Scientist: The site on this gammaproteobacterial glycerol-3-phosphate acyltransferase is mostly helical, with acidic and basic side chains crowded around small hydrophobic patches. How does a nanobody cover those patches while accommodating the charges? Here are the sequences, each numbered sequentially, with no antibody numbering scheme.

Target: MQTDRFIAHVYEDCPQLAPDVVHQCTLIALDSLCEQLPKDQTARMAEQLPDEISDAIRAGGERSDTSYVPISLDDFYGKVEFRTELPSRDTRQLVASVIRTLDKALSDGEAEAVALDLPSELDRLLH

Starting nanobody: QVQLVESGGGLAKPGGSLRLSCVATGTLLGIDFMGWYRQAPGKDRELVAEISKSGKTYYADSVKGRFTISRDDAKNAVYLQMSDLKSEDTAVYYCNILDIPKPGGIYRFRNYWGQGTRVTVSS

Backbone model:
């Protein structure tokens, strides 16, 4: 899946946001999600994805923190809201769309591995 | 090239205070977020605090109410005021700058890291 198609999928779910806002915030959400994954996992994900998406995933992986008590879903949303500066409703909508789009963009094997490696509170974002 | 230089680490007693400083030099394309991470012995690095370009702040739960982050854009500097220090605050503290991509631009994500400054809290 190419970057423009990835962003278009997110925009379809968040049409109230300007396209350039969707583009930037999609990358921020991916970066923040990958802080919650093992760095070697984020490297494998990045190999399957186009340059801008891959870059966001690798940047988040550099800050990976998986040795601590797993982040709660509310705290994850709070971090993304902090970095995007979007209203809470828009943040939640965007995050859900980004994760759904990521699942479509990854191979089935890699998508399953990501689901297993995510903190348990974040598994609900896959549904 | 970009360099981050931390200072202000050292030895403190429980309940004590320290102030960490970090100054960035070199050619920076953007500074969207500045932050402090820490790594305790035998643990992975964790976020302590982050401050946005607009001055909004984010804190890890373990430091809320005890630590205060601030930035000085004229100096490209970020500070961490640590109060009510506890033994679990013992770690190497790293300064981070995060530059995020801009819509319509070509810039990628960039993480810049300092070398770290050690904080030890012991009786």
């Amino acid at each position: 899946m190419q970057t423009d198609r990835f962003i278009a999928h997110v925009y379809e779910d968040c049409p109230q946001l300007a396209p350039d806002v969707v583009h930037q915030c999609t990358l921020i959400a991916l970066d923040s999600l990958c802080e919650q994954l093992p760095k070697d996992q984020t490297a494998r994900m990045a190999e399957q994805l186009p340059d801008e998406i891959s870059d966001a995933i690798r940047a988040g992986g550099e800050r990976s923190d998986t040795s601590y008590v797993p982040i709660s879903l509310d705290d994850f949303y709070g971090k993304v809201e902090f970095r995007t500066e979007l209203p809470s409703r828009d943040t939640r909508q965007l995050v859900a769309s980004v994760i759904r789009t990521l699942d479509k963009a990854l191979s089935d094997g890699e998508a399953e591995a990501v689901a297993l490696d995510l903190p348990s509170e974040l598994d609900r974002l896959l549904h | 090239q970009v360099q981050l230089v931390e200072s202000g680490g050292g030895l403190a007693k429980p309940g004590g205070s320290l102030r960490l400083s970090c100054v960035a030099t070199g050619t920076l394309l953007g500074i969207d977020f500045m932050g402090w991470y820490r790594q305790a012995p035998g643990k992975d690095r964790e976020l302590v605090a982050e401050i946005s370009k607009s001055g909004k702040t984010y804190y890890a739960d373990s430091v809320k109410g005890r630590f205060t982050i601030s930035r000085d854009d004229a100096k490209n500097a970020v500070y961490l005021q640590m109060s009510d220090l506890k033994s679990e605050d013992t770690a190497v503290y790293y300064c981070n700058i995060l530059d995020i991509p801009k819509p319509g631009g070509i810039y990628r994500f960039r993480n810049y890291w300092g070398q770290g400054t050690r904080v030890t809290v012991s009786s």

Colleague: The nanobody's CDR2 lies against target F82 and R83, its CDR3 reaches from target D20 and Q24 across to A59, and its framework meets target R63. All the structures and binding effects here are computed, and only experiments could confirm them. Each variant is compared with the incumbent, the best design so far.

Scientist: What does E50→R do in the nanobody's CDR2?

Colleague: The modelled interaction gets much weaker. Binder E50 rests against target F82 and forms a salt bridge with target R83. The variant has no reliable pose, so its contacts are unknown, but arginine would plausibly turn that attraction into repulsion.

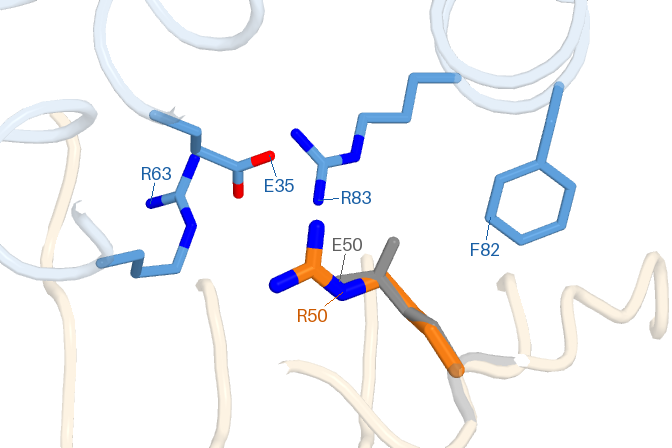
E50→R is laid onto the earlier design's pose, with the old side chain gray, the new one orange, and target E35, R63, F82 and R83 blue. Here and below, any dashes link polar atoms that lie close in one sampled model; a bond that most other predictions lack is treated as absent in the text.

Scientist: And F109→L/N111→A, in CDR3?

Colleague: That pair greatly weakens the modelled interaction. Binder F109 sits among target L27, I28, D31, A56 and A59, while binder N111 hydrogen bonds to target E62, R63 and the A59 backbone. Leucine is smaller than phenylalanine, and alanine's side chain cannot hydrogen bond. Either could matter, and the variant cannot be placed with confidence.

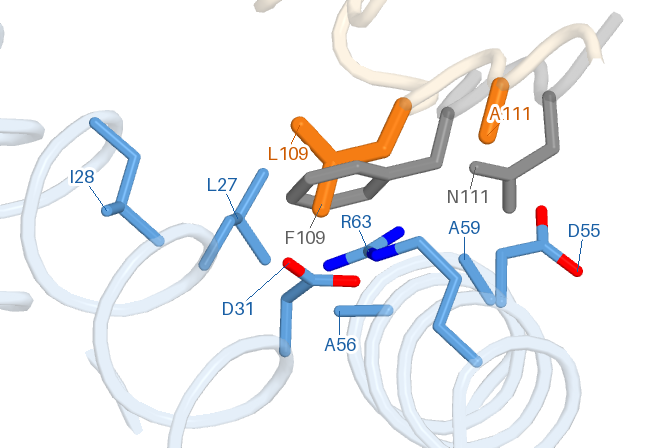
F109→L/N111→A is shown with target L27, I28, D31, D55, A56, A59 and R63.

Scientist: How does I100→M fare in the same loop?

Colleague: The modelled interaction gets weaker. Binder I100 only grazes target Q24 and I28, whereas methionine lies against target I28 and R83, and binder Y107 gains contact with target Q24. The added contact does not explain the loss, though a flexible side chain may cost more to hold still than a branched one.

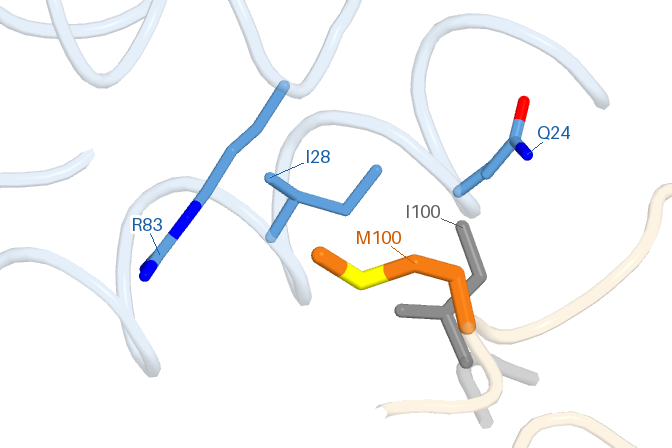
I100→M appears beside target Q24, I28 and R83.

Scientist: What about I51→V, in CDR2?

Colleague: The modelled interaction is essentially unchanged. Both side chains just brush target F82, so the missing carbon probably contributes little. Binder P103 loses contact with target Q24, without evident cost. The incumbent stays.

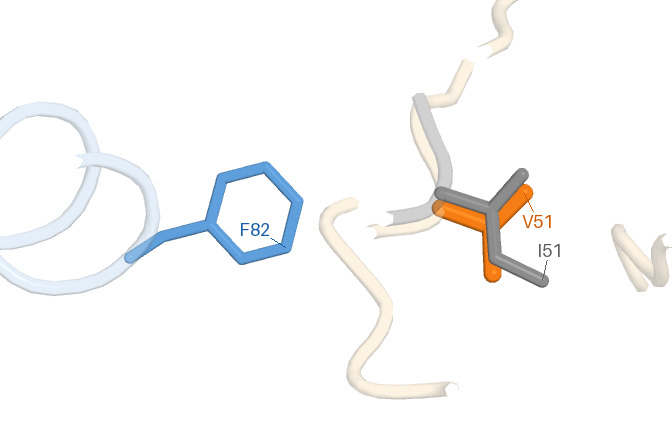
I51→V is drawn near target F82.

Scientist: Suppose CDR3 carries F109→N alone.

Colleague: Then the modelled interaction is far weaker, and no dependable pose emerges. A small polar amide is presumably a poor replacement for the ring covering target L27, I28, A56 and A59. This shows that position 109 is sensitive by itself, although it does not settle which substitution hurt the earlier pair.

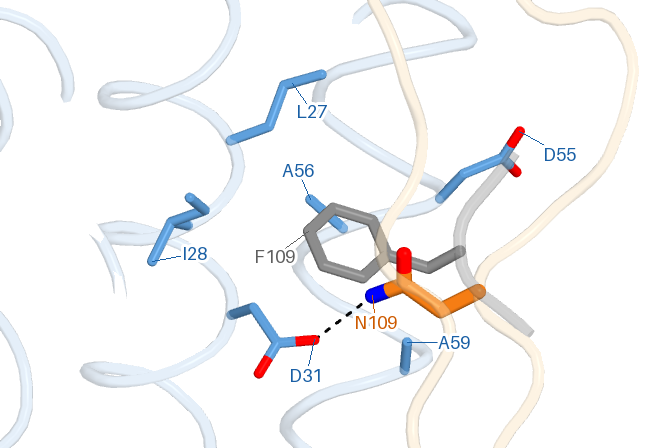
F109→N is shown among target L27, I28, D31, D55, A56 and A59.

Scientist: What happens with E50→F?

Colleague: There is a large weakening of the modelled interaction. A ring might seem a natural neighbour for target F82, but it is bulkier than glutamate and cannot form the salt bridge to target R83. With the pose uncertain, either reason remains an inference.

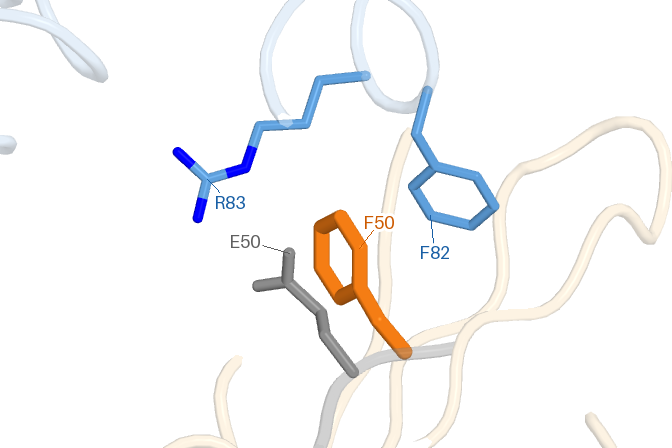
E50→F appears with target F82 and R83.

Scientist: And K56→T, also in CDR2?

Colleague: The modelled interaction gets weaker. Binder K56 lies against the ring of target F82. Threonine is shorter and branches near the backbone, so it may fit that spot less well, but there is no trustworthy pose to check this against.

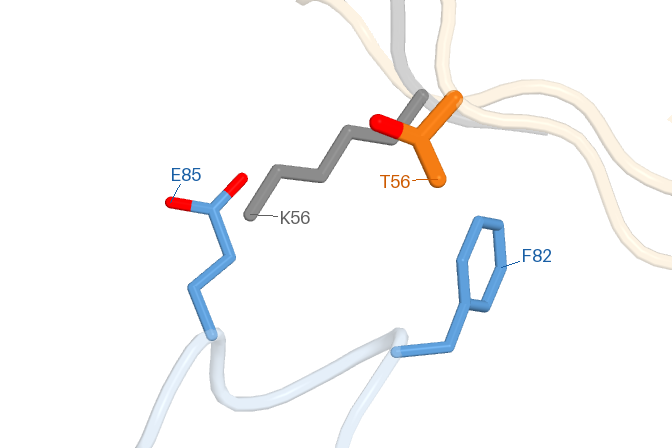
K56→T is drawn alongside target F82 and E85.

Scientist: How about R108→H, in CDR3?

Colleague: It leaves the modelled interaction about where it was. In this incumbent, binder R108 makes only glancing contact with target D55, and histidine does the same. The backbone hydrogen bond from binder F109 to target D55 disappears with no clear penalty. The starting design remains the incumbent.

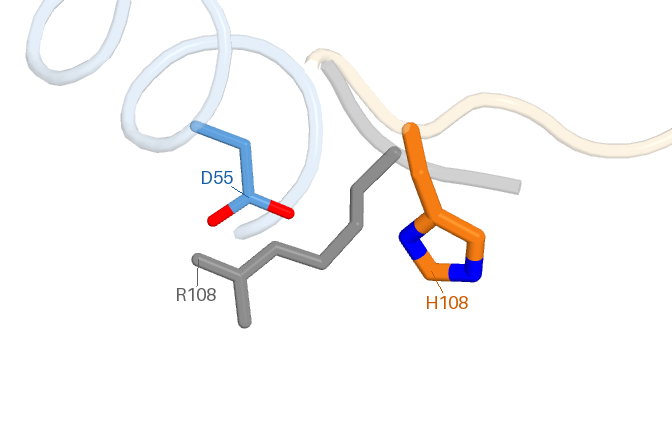
R108→H is shown next to target D55.

Scientist: What does Y107→I do, one position earlier?

Colleague: The modelled interaction gets much stronger, and this variant becomes the incumbent. Neither side chain holds a steady contact with the target, but the rest of CDR3 shifts its contacts. Binder I100 settles against target Q24 as binder P103 leaves it, and binder F109 trades its backbone hydrogen bond to target D55 for close packing with that residue. I infer that isoleucine helps the loop adopt a better-fitting shape.

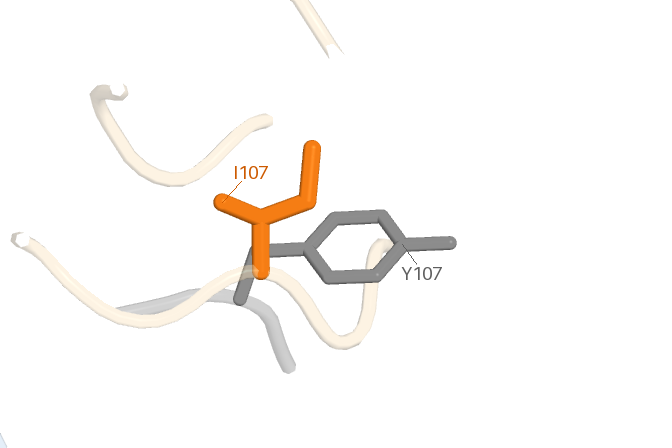
Y107→I is shown with no target residue close enough to draw.

Scientist: And I106→T on top of that?

Colleague: The modelled interaction gets stronger, so the incumbent now carries both substitutions. Position 106 has no lasting target contact before or after, and the contacts do not explain the gain. Threonine keeps the branched shape while adding a hydroxyl, which could suit a loop position facing water.

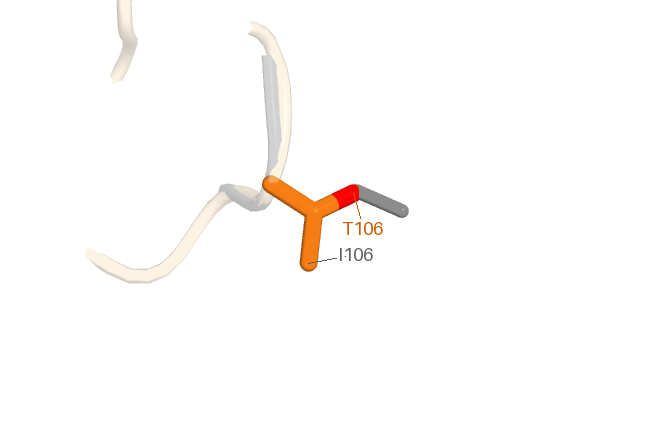
I106→T is shown without target residues, as none lies near enough.

Scientist: Back in CDR2, what comes of Y58→F?

Colleague: A weaker modelled interaction. Phenylalanine retains the tyrosine's contacts with target K79 and F82 and adds target G78. Farther away, binder P103 loses target D20 and binder F109 loses target D55, although binder D44 is relieved of a like-charge approach to target D65. The hydroxyl may help seat the whole nanobody, even without a hydrogen bond of its own to the target.

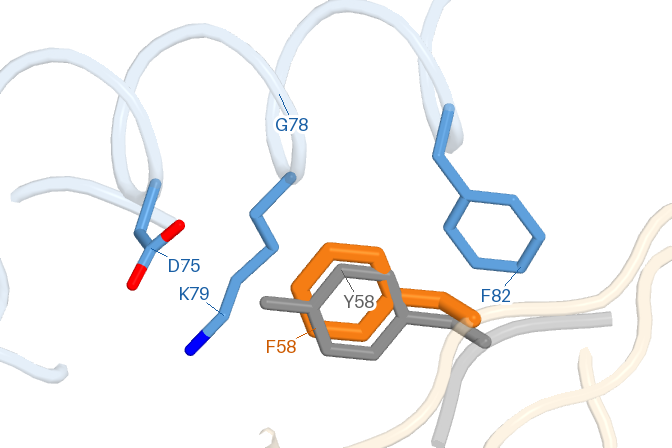
Y58→F is drawn with target D75, G78, K79 and F82.

Scientist: What about E50→M?

Colleague: The modelled interaction gets far weaker. Methionine still touches target F82, but the salt bridge to target R83 is gone. Binder S54 also loses the hydrogen bond it makes to target E85 in this incumbent, and a new one from binder Y37 to target E35 does not compensate. Arginine, phenylalanine and methionine all lack the negative charge, which suggests that the carboxylate is what position 50 needs.

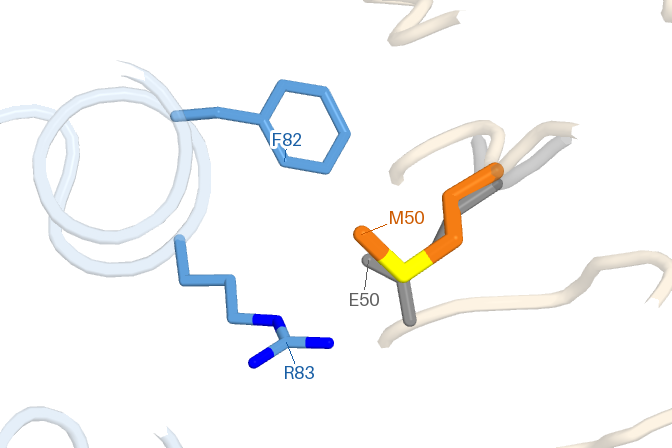
E50→M appears beside target F82 and R83.

Scientist: How does S54→H go, in the same loop?

Colleague: It weakens the modelled interaction. Histidine hydrogen bonds to target E85 just as serine does, yet binder F109 loses contact with target A59. Perhaps making room for the larger ring nudges the nanobody enough to loosen CDR3.

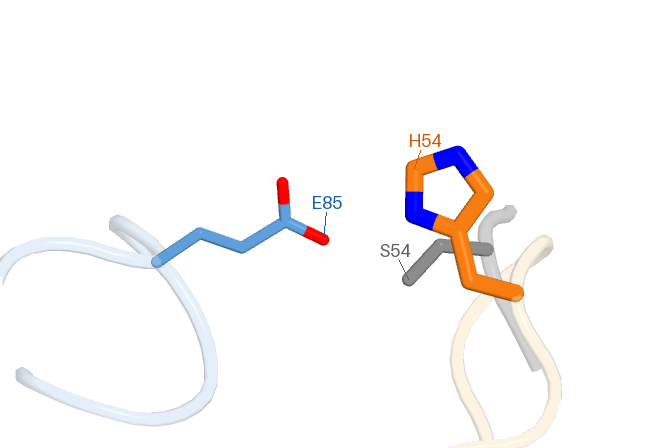
S54→H is shown near target E85.

Scientist: And Y58→P/R108→E, spanning CDR2 and CDR3?

Colleague: The modelled interaction becomes much weaker, with no well-defined pose. Proline removes the ring lying against target K79 and F82 and constrains the backbone. Meanwhile, binder R108 forms a salt bridge with target D55 in the current incumbent, and glutamate would put like charges together there. Both are plausible causes, and this variant cannot separate them.

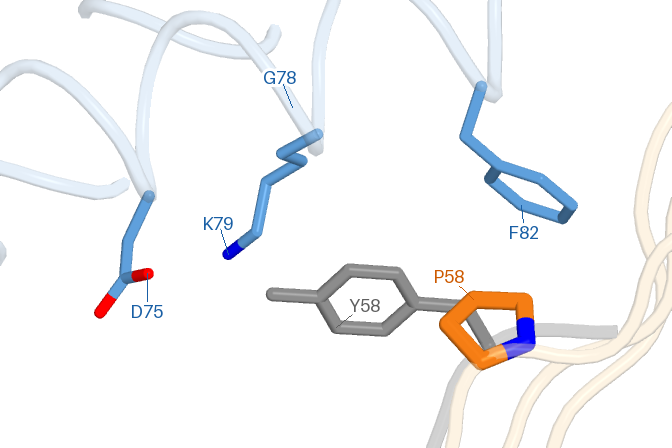
The Y58→P substitution is drawn with target D75, G78, K79 and F82.

Scientist: What is the result of S52→D/R110→K, in those same two loops?

Colleague: The modelled interaction weakens sharply. Binder S52 lies against target F82, whereas aspartate brings a negative charge close to target E85. Binder S54 loses its hydrogen bond to that glutamate, and binder K56 leaves target F82. At position 110, lysine gives up arginine's faint contact with target A59. New framework contacts with target E35 and S67 do not make up the difference. Repulsion in CDR2 is a reasonable suspect, but neither substitution is tested alone.

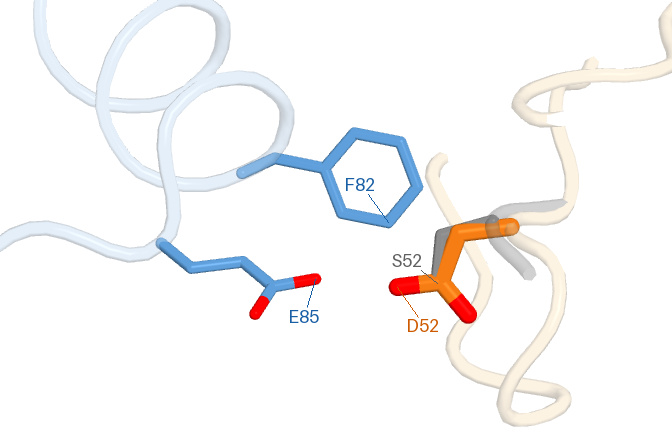
The S52→D substitution appears with target F82 and E85.

Scientist: And K56→S/K102→T, again one in each loop?

Colleague: The modelled interaction gets stronger, and the pair joins the incumbent. Serine at 56 keeps the contact with target F82, and threonine at 102 skims target Q24 as lysine did, so the contacts offer no explanation and neither substitution can take the credit. Still, position 56 evidently can do without a long, charged side chain. The earlier loss with threonine there may reflect its branching or the different incumbent.

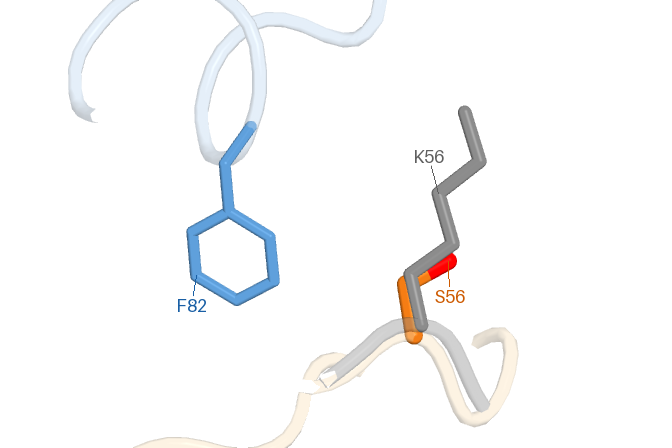
The K56→S substitution is shown against target F82.

Scientist: What does R108→T do?

Colleague: It makes the modelled interaction much weaker. Threonine is short and neutral, and the salt bridge to target D55 dwindles to a marginal contact. Histidine was tolerated here when the arginine was not yet forming that bridge, so the value of this position seems to depend on how the surrounding loop sits.

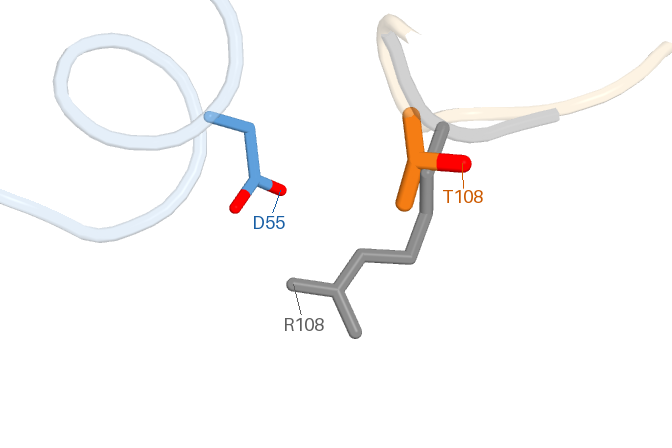
R108→T is drawn beside target D55.

Scientist: Which design is best overall?

Colleague: The one carrying K56→S/K102→T/I106→T/Y107→I. Its modelled interaction is much stronger than that of the starting nanobody, and its interface is predicted with confidence.

Final nanobody: QVQLVESGGGLAKPGGSLRLSCVATGTLLGIDFMGWYRQAPGKDRELVAEISKSGSTYYADSVKGRFTISRDDAKNAVYLQMSDLKSEDTAVYYCNILDIPTPGGTIRFRNYWGQGTRVTVSS

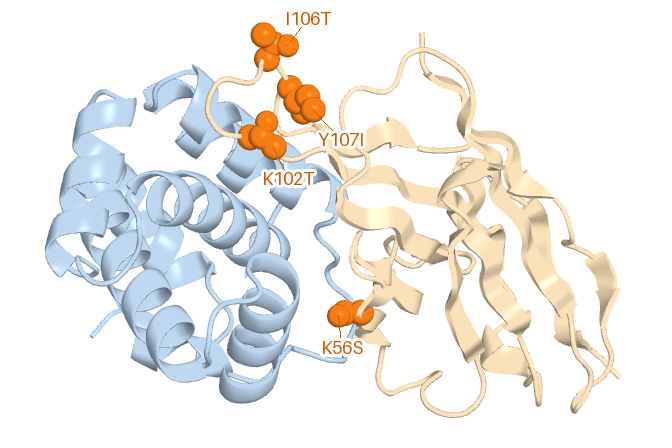
The whole final complex shows the target in pale blue and the binder in pale orange, with side chains that differ from the start as orange spheres.

Scientist: So what does this target want from a binder?

Colleague: In CDR2, the predictions favor glutamate at 50 to pair with target R83, tyrosine at 58 against target K79 and F82, and small, neutral serines at 52, 54 and 56 around target F82 and E85. In CDR3, they favor an aromatic ring at 109 over target L27, I28, A56 and A59, arginine at 108 for target D55, and isoleucine at 100 beside target Q24 and I28. Binder N111 supplies hydrogen bonds around target E62 and R63, supported by framework Y37 and W113, while binder F33 covers target F82 and R83, though none of these is varied alone. Away from direct contact, the predictions prefer isoleucine at 107 and threonine at 106, possibly for loop shape and exposure to water.

They disfavor removing the charge at 50, a small polar residue at 109 or a bulky one at 54, and breaking the salt bridge at 108 once it forms. Acidic side chains near target D55 or E85 also look risky, although that evidence comes only from paired substitutions.